# Side-chain swaps in a minibinder for a Chroococcales thermonuclease

The surface this binder covers, on a thermonuclease family protein from Chroococcales, has two parts. One is a set of strands and loops where greasy side chains sit beside acids and amides. The other is a largely hydrophobic stretch near the start of the chain. The binder is a 66-residue miniprotein with three helices.

Target sequence: MKKYLFLLLLTLSSCSMFDPNVVKVVEVNDGDTLKAKNNQGEEIKVRLACIDAPEMSQALSGEEAKKRLQKLVPVNSSVKLKVVDQDNYGRFVAEIYRGNNLINLKMVKEGKAFVYDRYLYNCDGEKYKQAQETAKKKEKRYLERKKSSETLDI

Starting binder: DMDGFNPDQKEFIREFMQEFPKLQSPIELFRLFKQNIKGLKATPEERNEMFRYLLRQFLRYQKAQQ

Backbone model:
């Protein structure tokens, strides 16, 4: 015997152009955390899946990661969520897209976040590992050039 | 899987999963869950575990429909 009656208050079926996975950015909290709202005005907390950005308390690198994410997904922009989990803090753990651009991956490729290996099974692990290696190589080449230019200053 | 849930929580989960075909996103899943979990005795931690279980089953369901 059915014990529970579930009622979902849905808007009437309307425009087919509406994507229920699209949300509007309200606030970027740090390099891997943001607050958004859905088309019903409900606020949701989003944690970027499979990456780990430096904390704001970790000096300059945390601030750089936050500022970059703010630029990629500014307040009032729309992002599409691919939700893979919810954490103990009530945050939707998700990959986020702006158009065809996977923002989580871009943050790693630009050296603003690290791959979060322990939970990578929810993502395309090879793409994330490759992005991290690309970022490491760019950092190594930058440091090598800076060292060379200091010795060649005539 | 459901070993950490009491019988009332298990019944809620089983009946809730029957609503999966009506849902289009995890955001709708969460709204339906919030609207209906109030009538069930559960701690905040238990509610979180119930939703995480439902979310995993919903994502499997959606993948199977593709």

Every structure and every effect on binding here is computed, not measured. Each trial makes its swaps in the current lead, the best design so far, and is judged against it.

Trial 1. Phe12Tyr + Glu49Val + Phe51Tyr. In the binder, Phe12 rests on target Phe6, Glu49 grazes target Asn88, and Phe51 lies against target Gln86 and Phe92. The predicted outcome is a large loss of binding. Tyr12 keeps its contact, but Val49 has none, and Tyr51 leaves Phe92 and only brushes Gln86. The added hydroxyl may fit poorly in a spot that suits a plain hydrophobic ring.

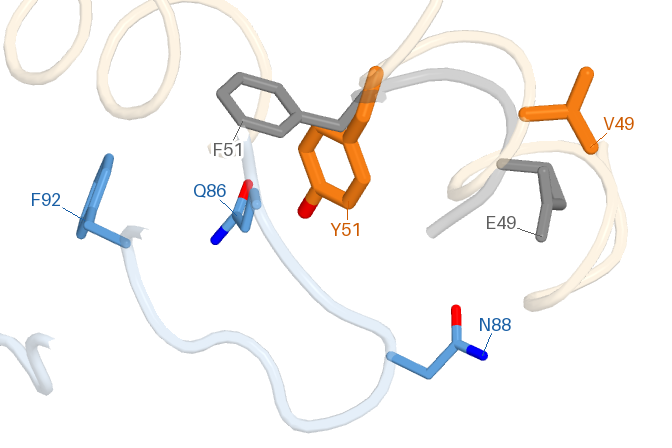
Phe51Tyr and Glu49Val near target Gln86, Asn88 and Phe92, with old side chains in gray, new ones in orange and target residues in blue. In every panel, a dashed line is a polar contact in that particular model; the text counts only contacts that most of the models share.

Trial 2. Glu11His + Phe16Tyr + Ile27Pro. In helix 1, Glu11 has no lasting contact and Phe16 touches target Phe6; in helix 2, Ile27 sits on target Asn38 and Ile44. The predicted change in binding is a steep decrease. His11 skims target Met1, Tyr16 loses Phe6, and Pro27 hardly reaches isoleucine's partners. Proline's compact ring probably leaves that hydrophobic site underfilled.

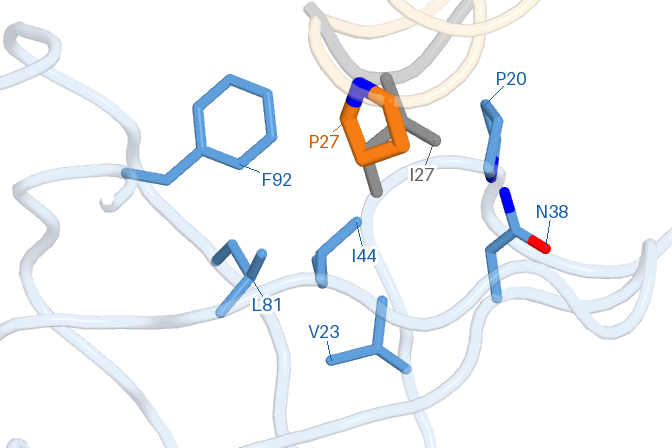
Ile27Pro near target Asn38, Ile44 and Phe92.

Trial 3. Glu19Arg + Phe30His + Arg52Glu. Glu19 touches target Phe6, and Phe30 touches target Phe92. Arg52, in helix 3, forms a salt bridge with target Asp85 and hydrogen bonds to Asn88 and the Gln86 backbone. Modelled binding drops, and the pose shifts. Arg19 loses Phe6, His30 stays on Phe92, and Glu52 merely leans on Gln86, while binder Arg56 takes over Asp85. Trading a hydrogen-bond donor for an acid beside this acidic strand is a likely cost.

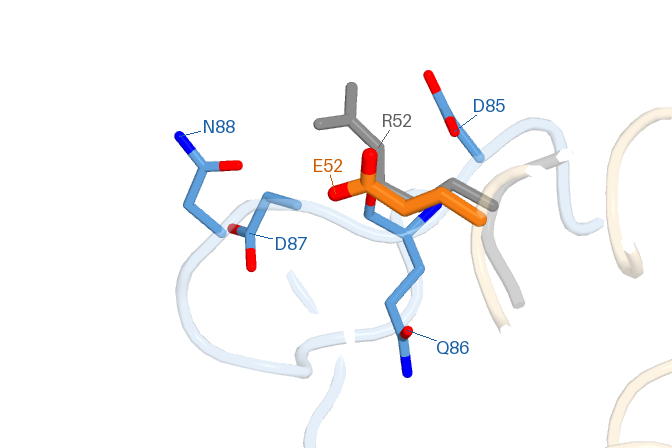
Arg52Glu beside target Asp85, Gln86, Asp87 and Asn88.

Trial 4. Arg31Phe + Arg52Lys + Leu55Gln. Arg31 pairs with target Glu42, Arg52 pairs with target Asp85, and Leu55 covers target Val83, Asp85 and Gln86. These swaps are predicted to weaken binding severely. The binder has no reliable placement, so new contacts cannot be read. Removing a charge, reducing hydrogen-bonding capacity and making a greasy position polar could each contribute.

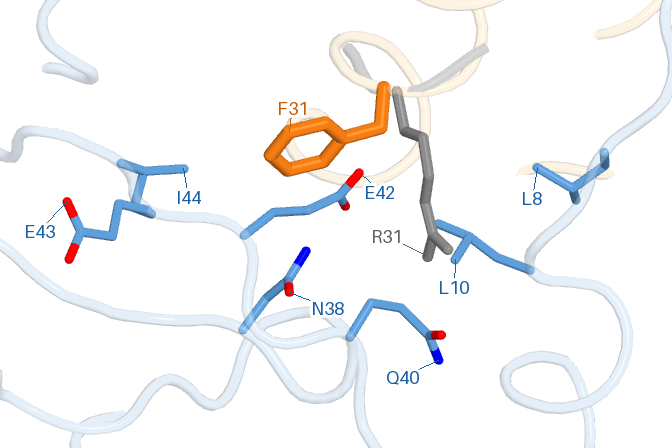
Arg31Phe near target Asn38, Gln40 and Glu42.

Trial 5. Phe16Ile + Asn48His + Glu49Ala. Phe16 contacts target Phe6, while Asn48 hydrogen bonds to target Asn88 and Glu49 just reaches it. Predicted affinity is roughly conserved, and the starting design remains the current lead. In a shifted pose, His48 bonds to Asn88 and the Asp87 backbone, but Ile16 and Ala49 make no lasting contact and binder Arg52 loses its bond to Asn88. The gains and losses may cancel.

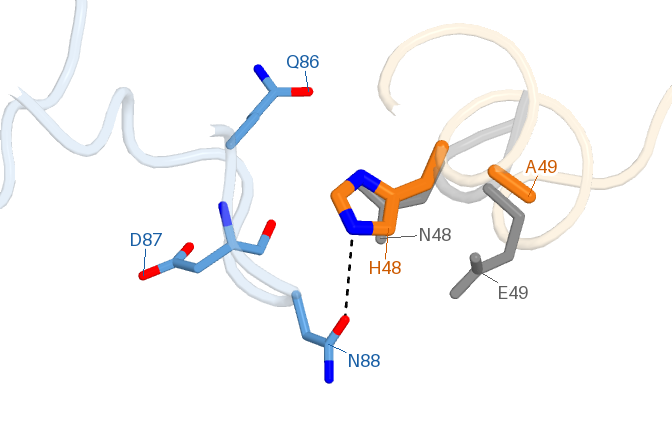
Asn48His and Glu49Ala beside target Gln86, Asp87 and Asn88.

Trial 6. Gln24Arg + Leu40Val + Leu54Ile. Gln24, in the loop before helix 2, rests on target Pro20; neither leucine has a regular partner on the target. With these swaps, the modelled interaction strengthens, and all three pass into the current lead. Arg24 keeps Pro20 and adds a hydrogen bond to target Ser16, and binder Glu28 also settles on Pro20. Arginine's reach is a plausible cause, although Val40 and Ile54, still out of contact, could act through the binder's own packing.

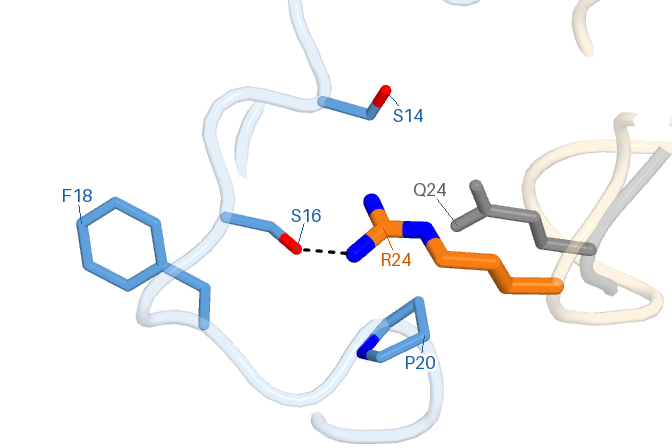
Gln24Arg near target Ser16, Phe18 and Pro20.

Trial 7. Glu15Ile + Arg24Tyr + Asn48Lys. In the current lead, Glu15 has no stable contact, Arg24 holds target Ser16 and Pro20, and Asn48 bonds to the backbone of target Asn88. The outcome is a large predicted loss of binding. Ile15 finds target Met1 and Lys48 keeps the backbone bond, but Tyr24 gives up Ser16 and only skims Pro20 and Asn21. Binder Ser25 also loses its bond to the Pro20 backbone, suggesting that the loop's grip has loosened.

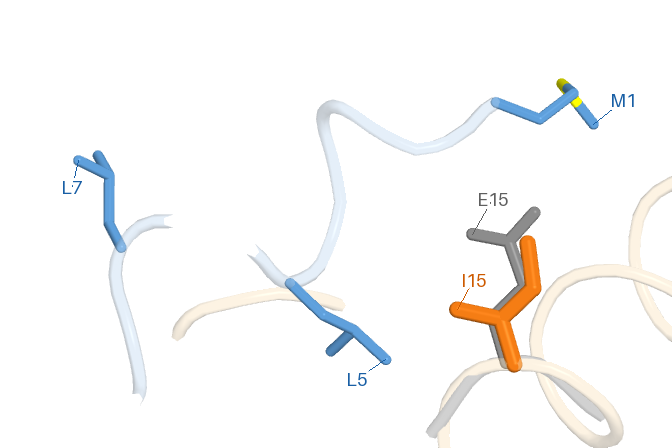
Glu15Ile near target Met1, Leu5 and Leu7.

Trial 8. Phe16Leu + Leu32Phe + Asn36Leu. Phe16 has no consistent partner in this design, and Leu32 and Asn36 lightly brush target Leu8 and Leu7, respectively. The computed change in binding is negligible, so the swaps are not kept. Leu16 reaches target Phe6, Phe32 meets Leu9 and Ser13, and Leu36 meets Phe6 and Leu9. Binder Lys34 loses its salt bridge to target Glu42, which may offset the extra hydrophobic contact.

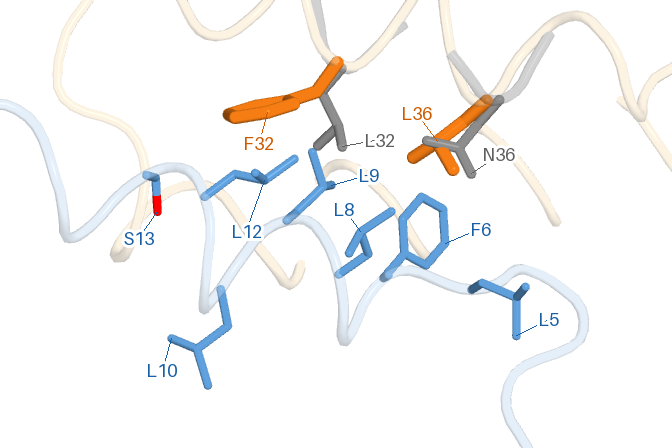
Leu32Phe and Asn36Leu near target Phe6, Leu8, Leu9 and Ser13.

Trial 9. Glu15Tyr + Glu28Asp + Leu59Phe. Glu15 is free of the target, Glu28 touches target Pro20, and Leu59 touches target Val84. Predicted binding falls. Tyr15 lands on target Lys2 and Tyr4, and Phe59 spans Val83 and Val84, but the shorter Asp28 scarcely reaches Pro20. Elsewhere, hydrogen bonds around the binder's loop rearrange, its Phe51 leaves Phe92, and its Lys34 leaves Glu42. The new aromatic contacts may come at the expense of more useful ones.

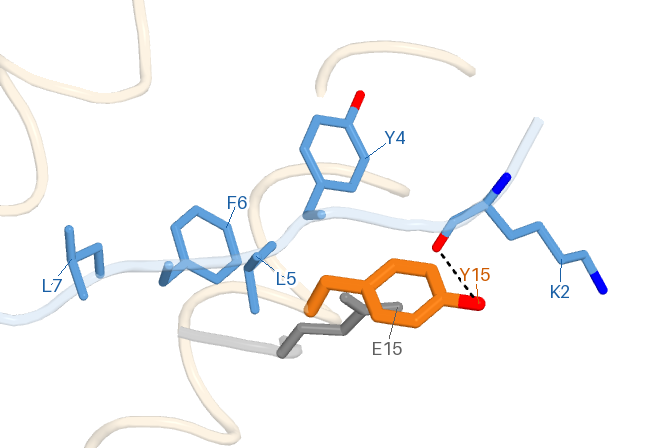
Glu15Tyr near target Lys2, Tyr4 and Phe6.

Trial 10. Phe16Met + Glu28Arg + Glu49Lys. Phe16 makes no lasting contact, Glu28 lies on target Pro20, and Glu49 grazes target Asn88. The combination weakens modelled binding. Arg28 stays on Pro20, while Met16 and Lys49 find no partner. Binder Arg31 gains a bond to target Gln40, and binder Ile27 slips off Asn21. These small shifts do not clearly explain the loss.

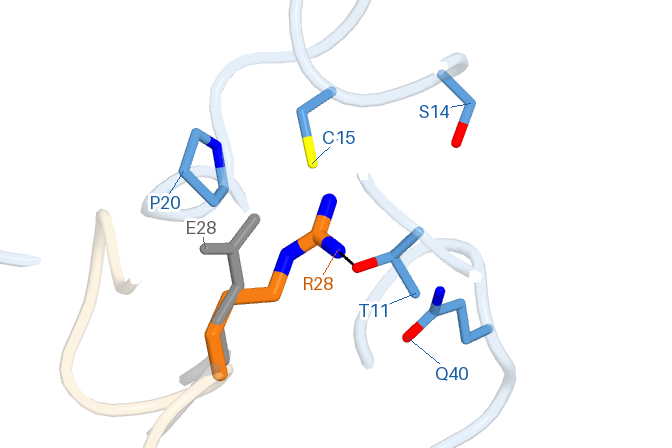
Glu28Arg near target Ser14, Pro20 and Gln40.

Trial 11. Ser25Thr + Leu32Phe + Leu59Glu. Ser25 sits against target Pro20 and bonds to its backbone, Leu32 brushes target Leu8, and Leu59 covers target Val84. Predicted affinity is badly compromised, and no trustworthy pose emerges. Phe32 was tolerated in trial 8, which points toward the other swaps. Threonine may crowd the loop, and glutamate puts a charge against a valine.

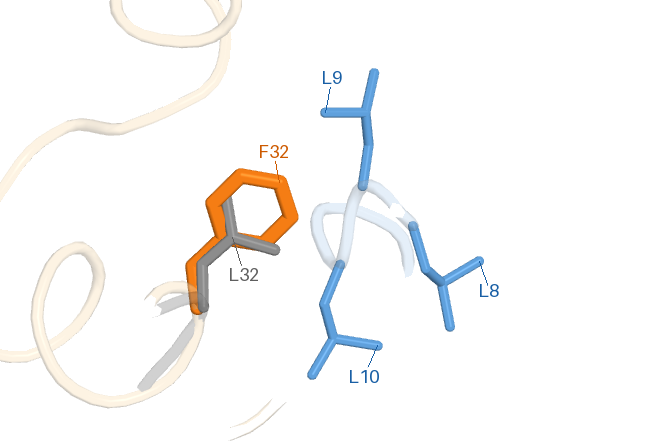
Leu32Phe near target Leu8, Leu9 and Leu10, with the variant laid onto the earlier design's pose.

Trial 12. Glu15Leu + Phe16Ile + Arg52Tyr. Glu15 and Phe16 lack regular partners, whereas Arg52 lies along target Gln86 and Asp87, bonding to the Gln86 backbone and to Asn88. The modelled interaction weakens sharply, leaving the binder's position uncertain. Ile16 was part of the neutral trial 5, so Tyr52 is the stronger suspect: it lacks arginine's charge and multiple hydrogen-bond donors.

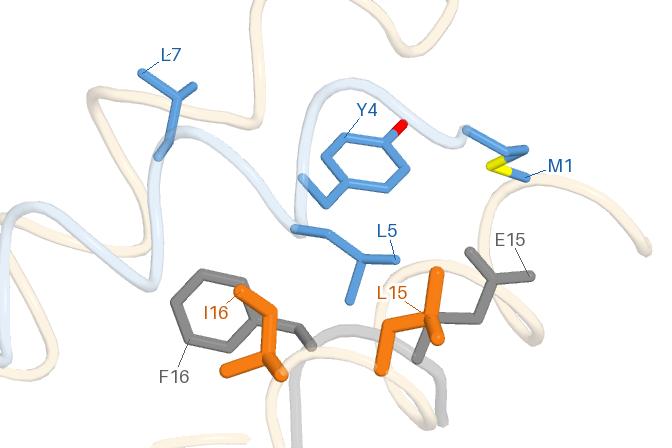
Glu15Leu and Phe16Ile near target Met1, Tyr4, Leu5 and Leu7.

Trial 13. Ser25Ala + Arg52Trp + Leu55Met. Ser25 bonds to the backbone of target Pro20, Arg52 bonds to target Gln86 and Asn88, and Leu55 covers target Val83, Asp85 and Gln86. The expected result is a major loss of binding, with no dependable model of the complex. Alanine removes a hydroxyl, tryptophan removes a charge, and methionine changes the shape against the strand. Any of them could be responsible.

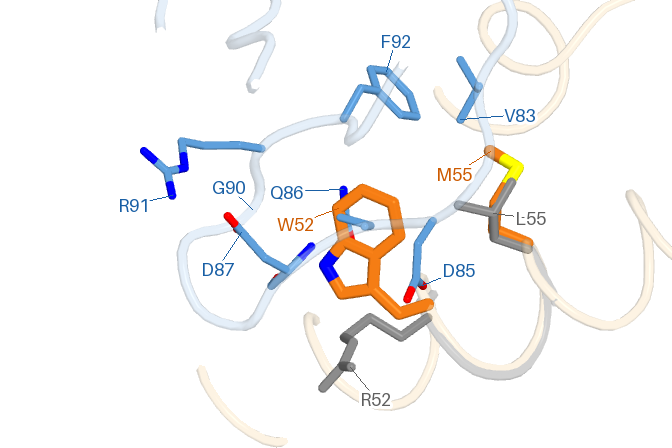
Arg52Trp and Leu55Met near target Val83, Asp85, Gln86 and Phe92, with the variant laid onto the earlier design's pose.

Trial 14. Glu19Pro + Lys34Leu + Asn48Leu. Glu19 has no settled contact, Lys34 forms a salt bridge with target Glu42, and Asn48 bonds to the backbone of target Asn88. The prediction is a decrease in binding. Pro19 touches target Leu8, Leu34 touches nothing, and Leu48 rests on Gln86 and Asn88 without a hydrogen bond. Greasy contact seems a poor exchange for those polar links, and proline may also disturb helix 1.

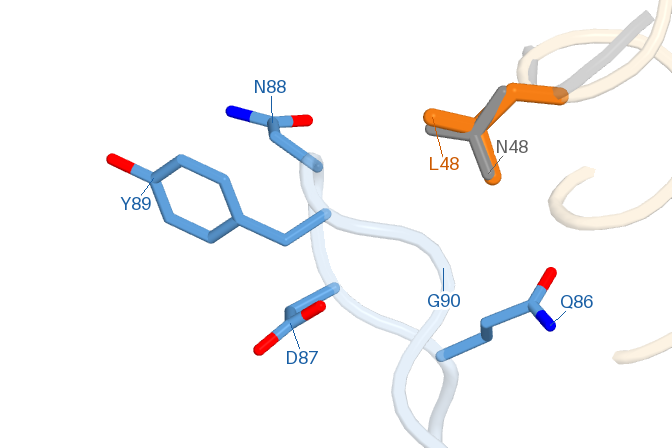
Asn48Leu beside target Gln86, Asp87 and Asn88.

Trial 15. Glu15Tyr + Ser25Leu + Leu55Ile. Glu15 is unengaged, Ser25 holds target Pro20, and Leu55 lies over target Val83, Asp85 and Gln86. Computed binding drops steeply, and the binder cannot be placed with confidence. Tyr15 still allowed a pose in trial 9, so the likelier problems are leucine's bulk in the loop or isoleucine's different branching against the strand.

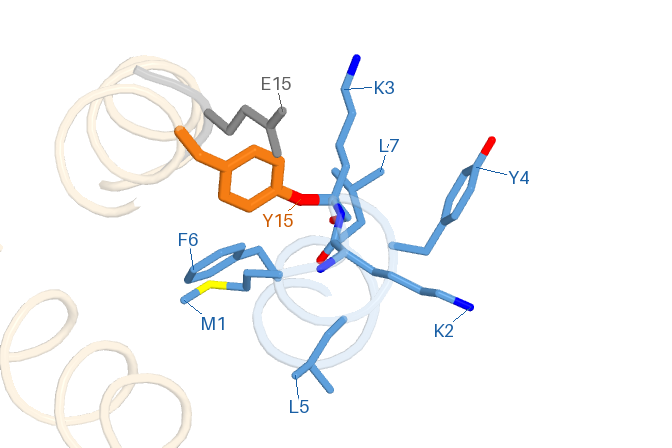
Glu15Tyr near target Lys2, Lys3, Tyr4 and Phe6.

Trial 16. Ile27Met + Leu32Phe + Leu55Phe. Ile27 nestles against target Asn21, Asn38 and Ile44, Leu32 skims target Leu8, and Leu55 covers target Val83, Asp85 and Gln86. This set greatly weakens predicted binding and yields no reliable pose. All three swaps stay hydrophobic, so shape probably matters, most plausibly at the closely packed positions 27 and 55.

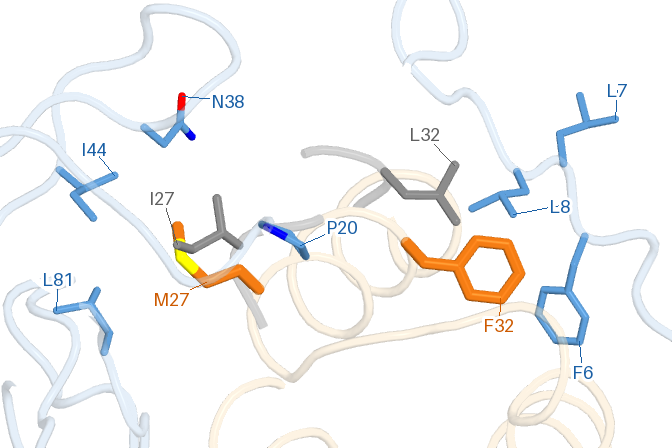
Ile27Met and Leu32Phe near target Leu8, Pro20, Asn38 and Ile44.

Trial 17. Arg31Leu + Glu49Phe + Phe51Leu. Arg31 touches target Gln40 and pairs with Glu42, Glu49 grazes target Asn88, and Phe51 contacts target Gln86 and Phe92. Modelled affinity is compromised. Leu31 touches Glu42 but cannot form a salt bridge, Phe49 has no partner, and Leu51 keeps only Gln86. Binder Phe30 gains target Ile44, apparently too little to replace the lost charge pair and ring contact.

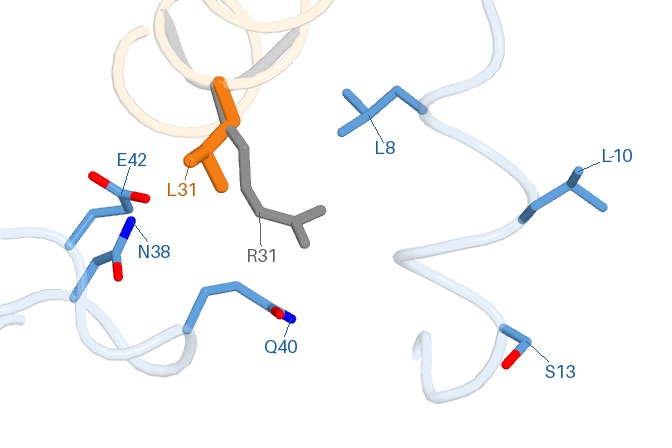
Arg31Leu near target Asn38, Gln40 and Glu42.

Trial 18. Gln18Ala + Phe30Arg + Arg60Lys. Gln18 and Arg60 have no lasting contact, and Phe30 lies on target Phe92. Once these swaps are in, the predicted interaction strengthens, and this design becomes the current lead. Arg30 keeps Phe92 and adds hydrogen bonds to target Gln86 and the Gly90 backbone. Binder Pro26 also reaches Phe92 and Asn48 bonds to Gln86, though Ser25 loses its backbone bond and Ile27 leaves Asn21 and Asn38. Since Ala18 and Lys60 stay off the target, arginine's greasy stem and polar tip are the likely, though unisolated, cause.

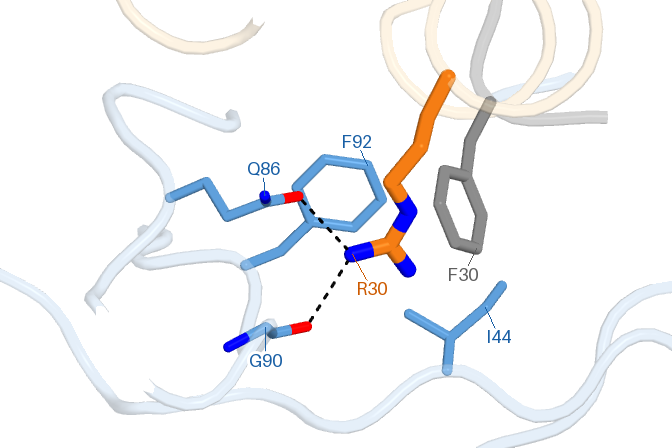
Phe30Arg near target Ile44, Gln86, Gly90 and Phe92.

The best design overall carries Gln24Arg + Leu40Val + Leu54Ile from trial 6 and Gln18Ala + Phe30Arg + Arg60Lys from trial 18. It is predicted to bind far better than the start, with a confidently modelled interface.

Final binder: DMDGFNPDQKEFIREFMAEFPKLRSPIELRRLFKQNIKGVKATPEERNEMFRYILRQFLKYQKAQQ

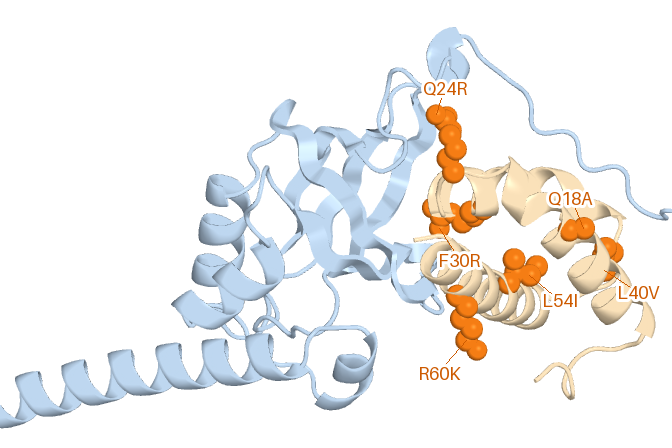
The whole final complex, with the target in pale blue, the binder in pale orange and side chains that differ from the start as orange spheres.

So what does this target want? Because swaps always come in groups, each preference is an inference. The predictions favor a closely fitted hydrophobic center: binder Pro26 and Phe51 on target Phe92, Ile27 on Ile44, Leu55 on Val83, and Leu59 on Val84. Around it, they favor hydrogen-bond donors and positive charges: binder Arg30 toward target Gln86 and Gly90, Arg31 toward Gln40 and Glu42, Arg52 toward Asp85 and Gln86, and asparagine or perhaps histidine at 48 toward Asn88. In the loop, they favor the long Arg24 and small Ser25 against target Pro20.

In the final model, binder Phe12 and Phe16 also cover target Phe6, and the acids of helix 1 pair with target Lys2 and Lys3. Contacts in this region vary between designs, and adding hydrophobic ones brings no predicted gain. The predictions argue against trading polar links for greasy side chains, pulling position 51 off target Phe92, or replacing binder Ser25, Arg52 or Leu55, since every trial that alters one of those three fares worse.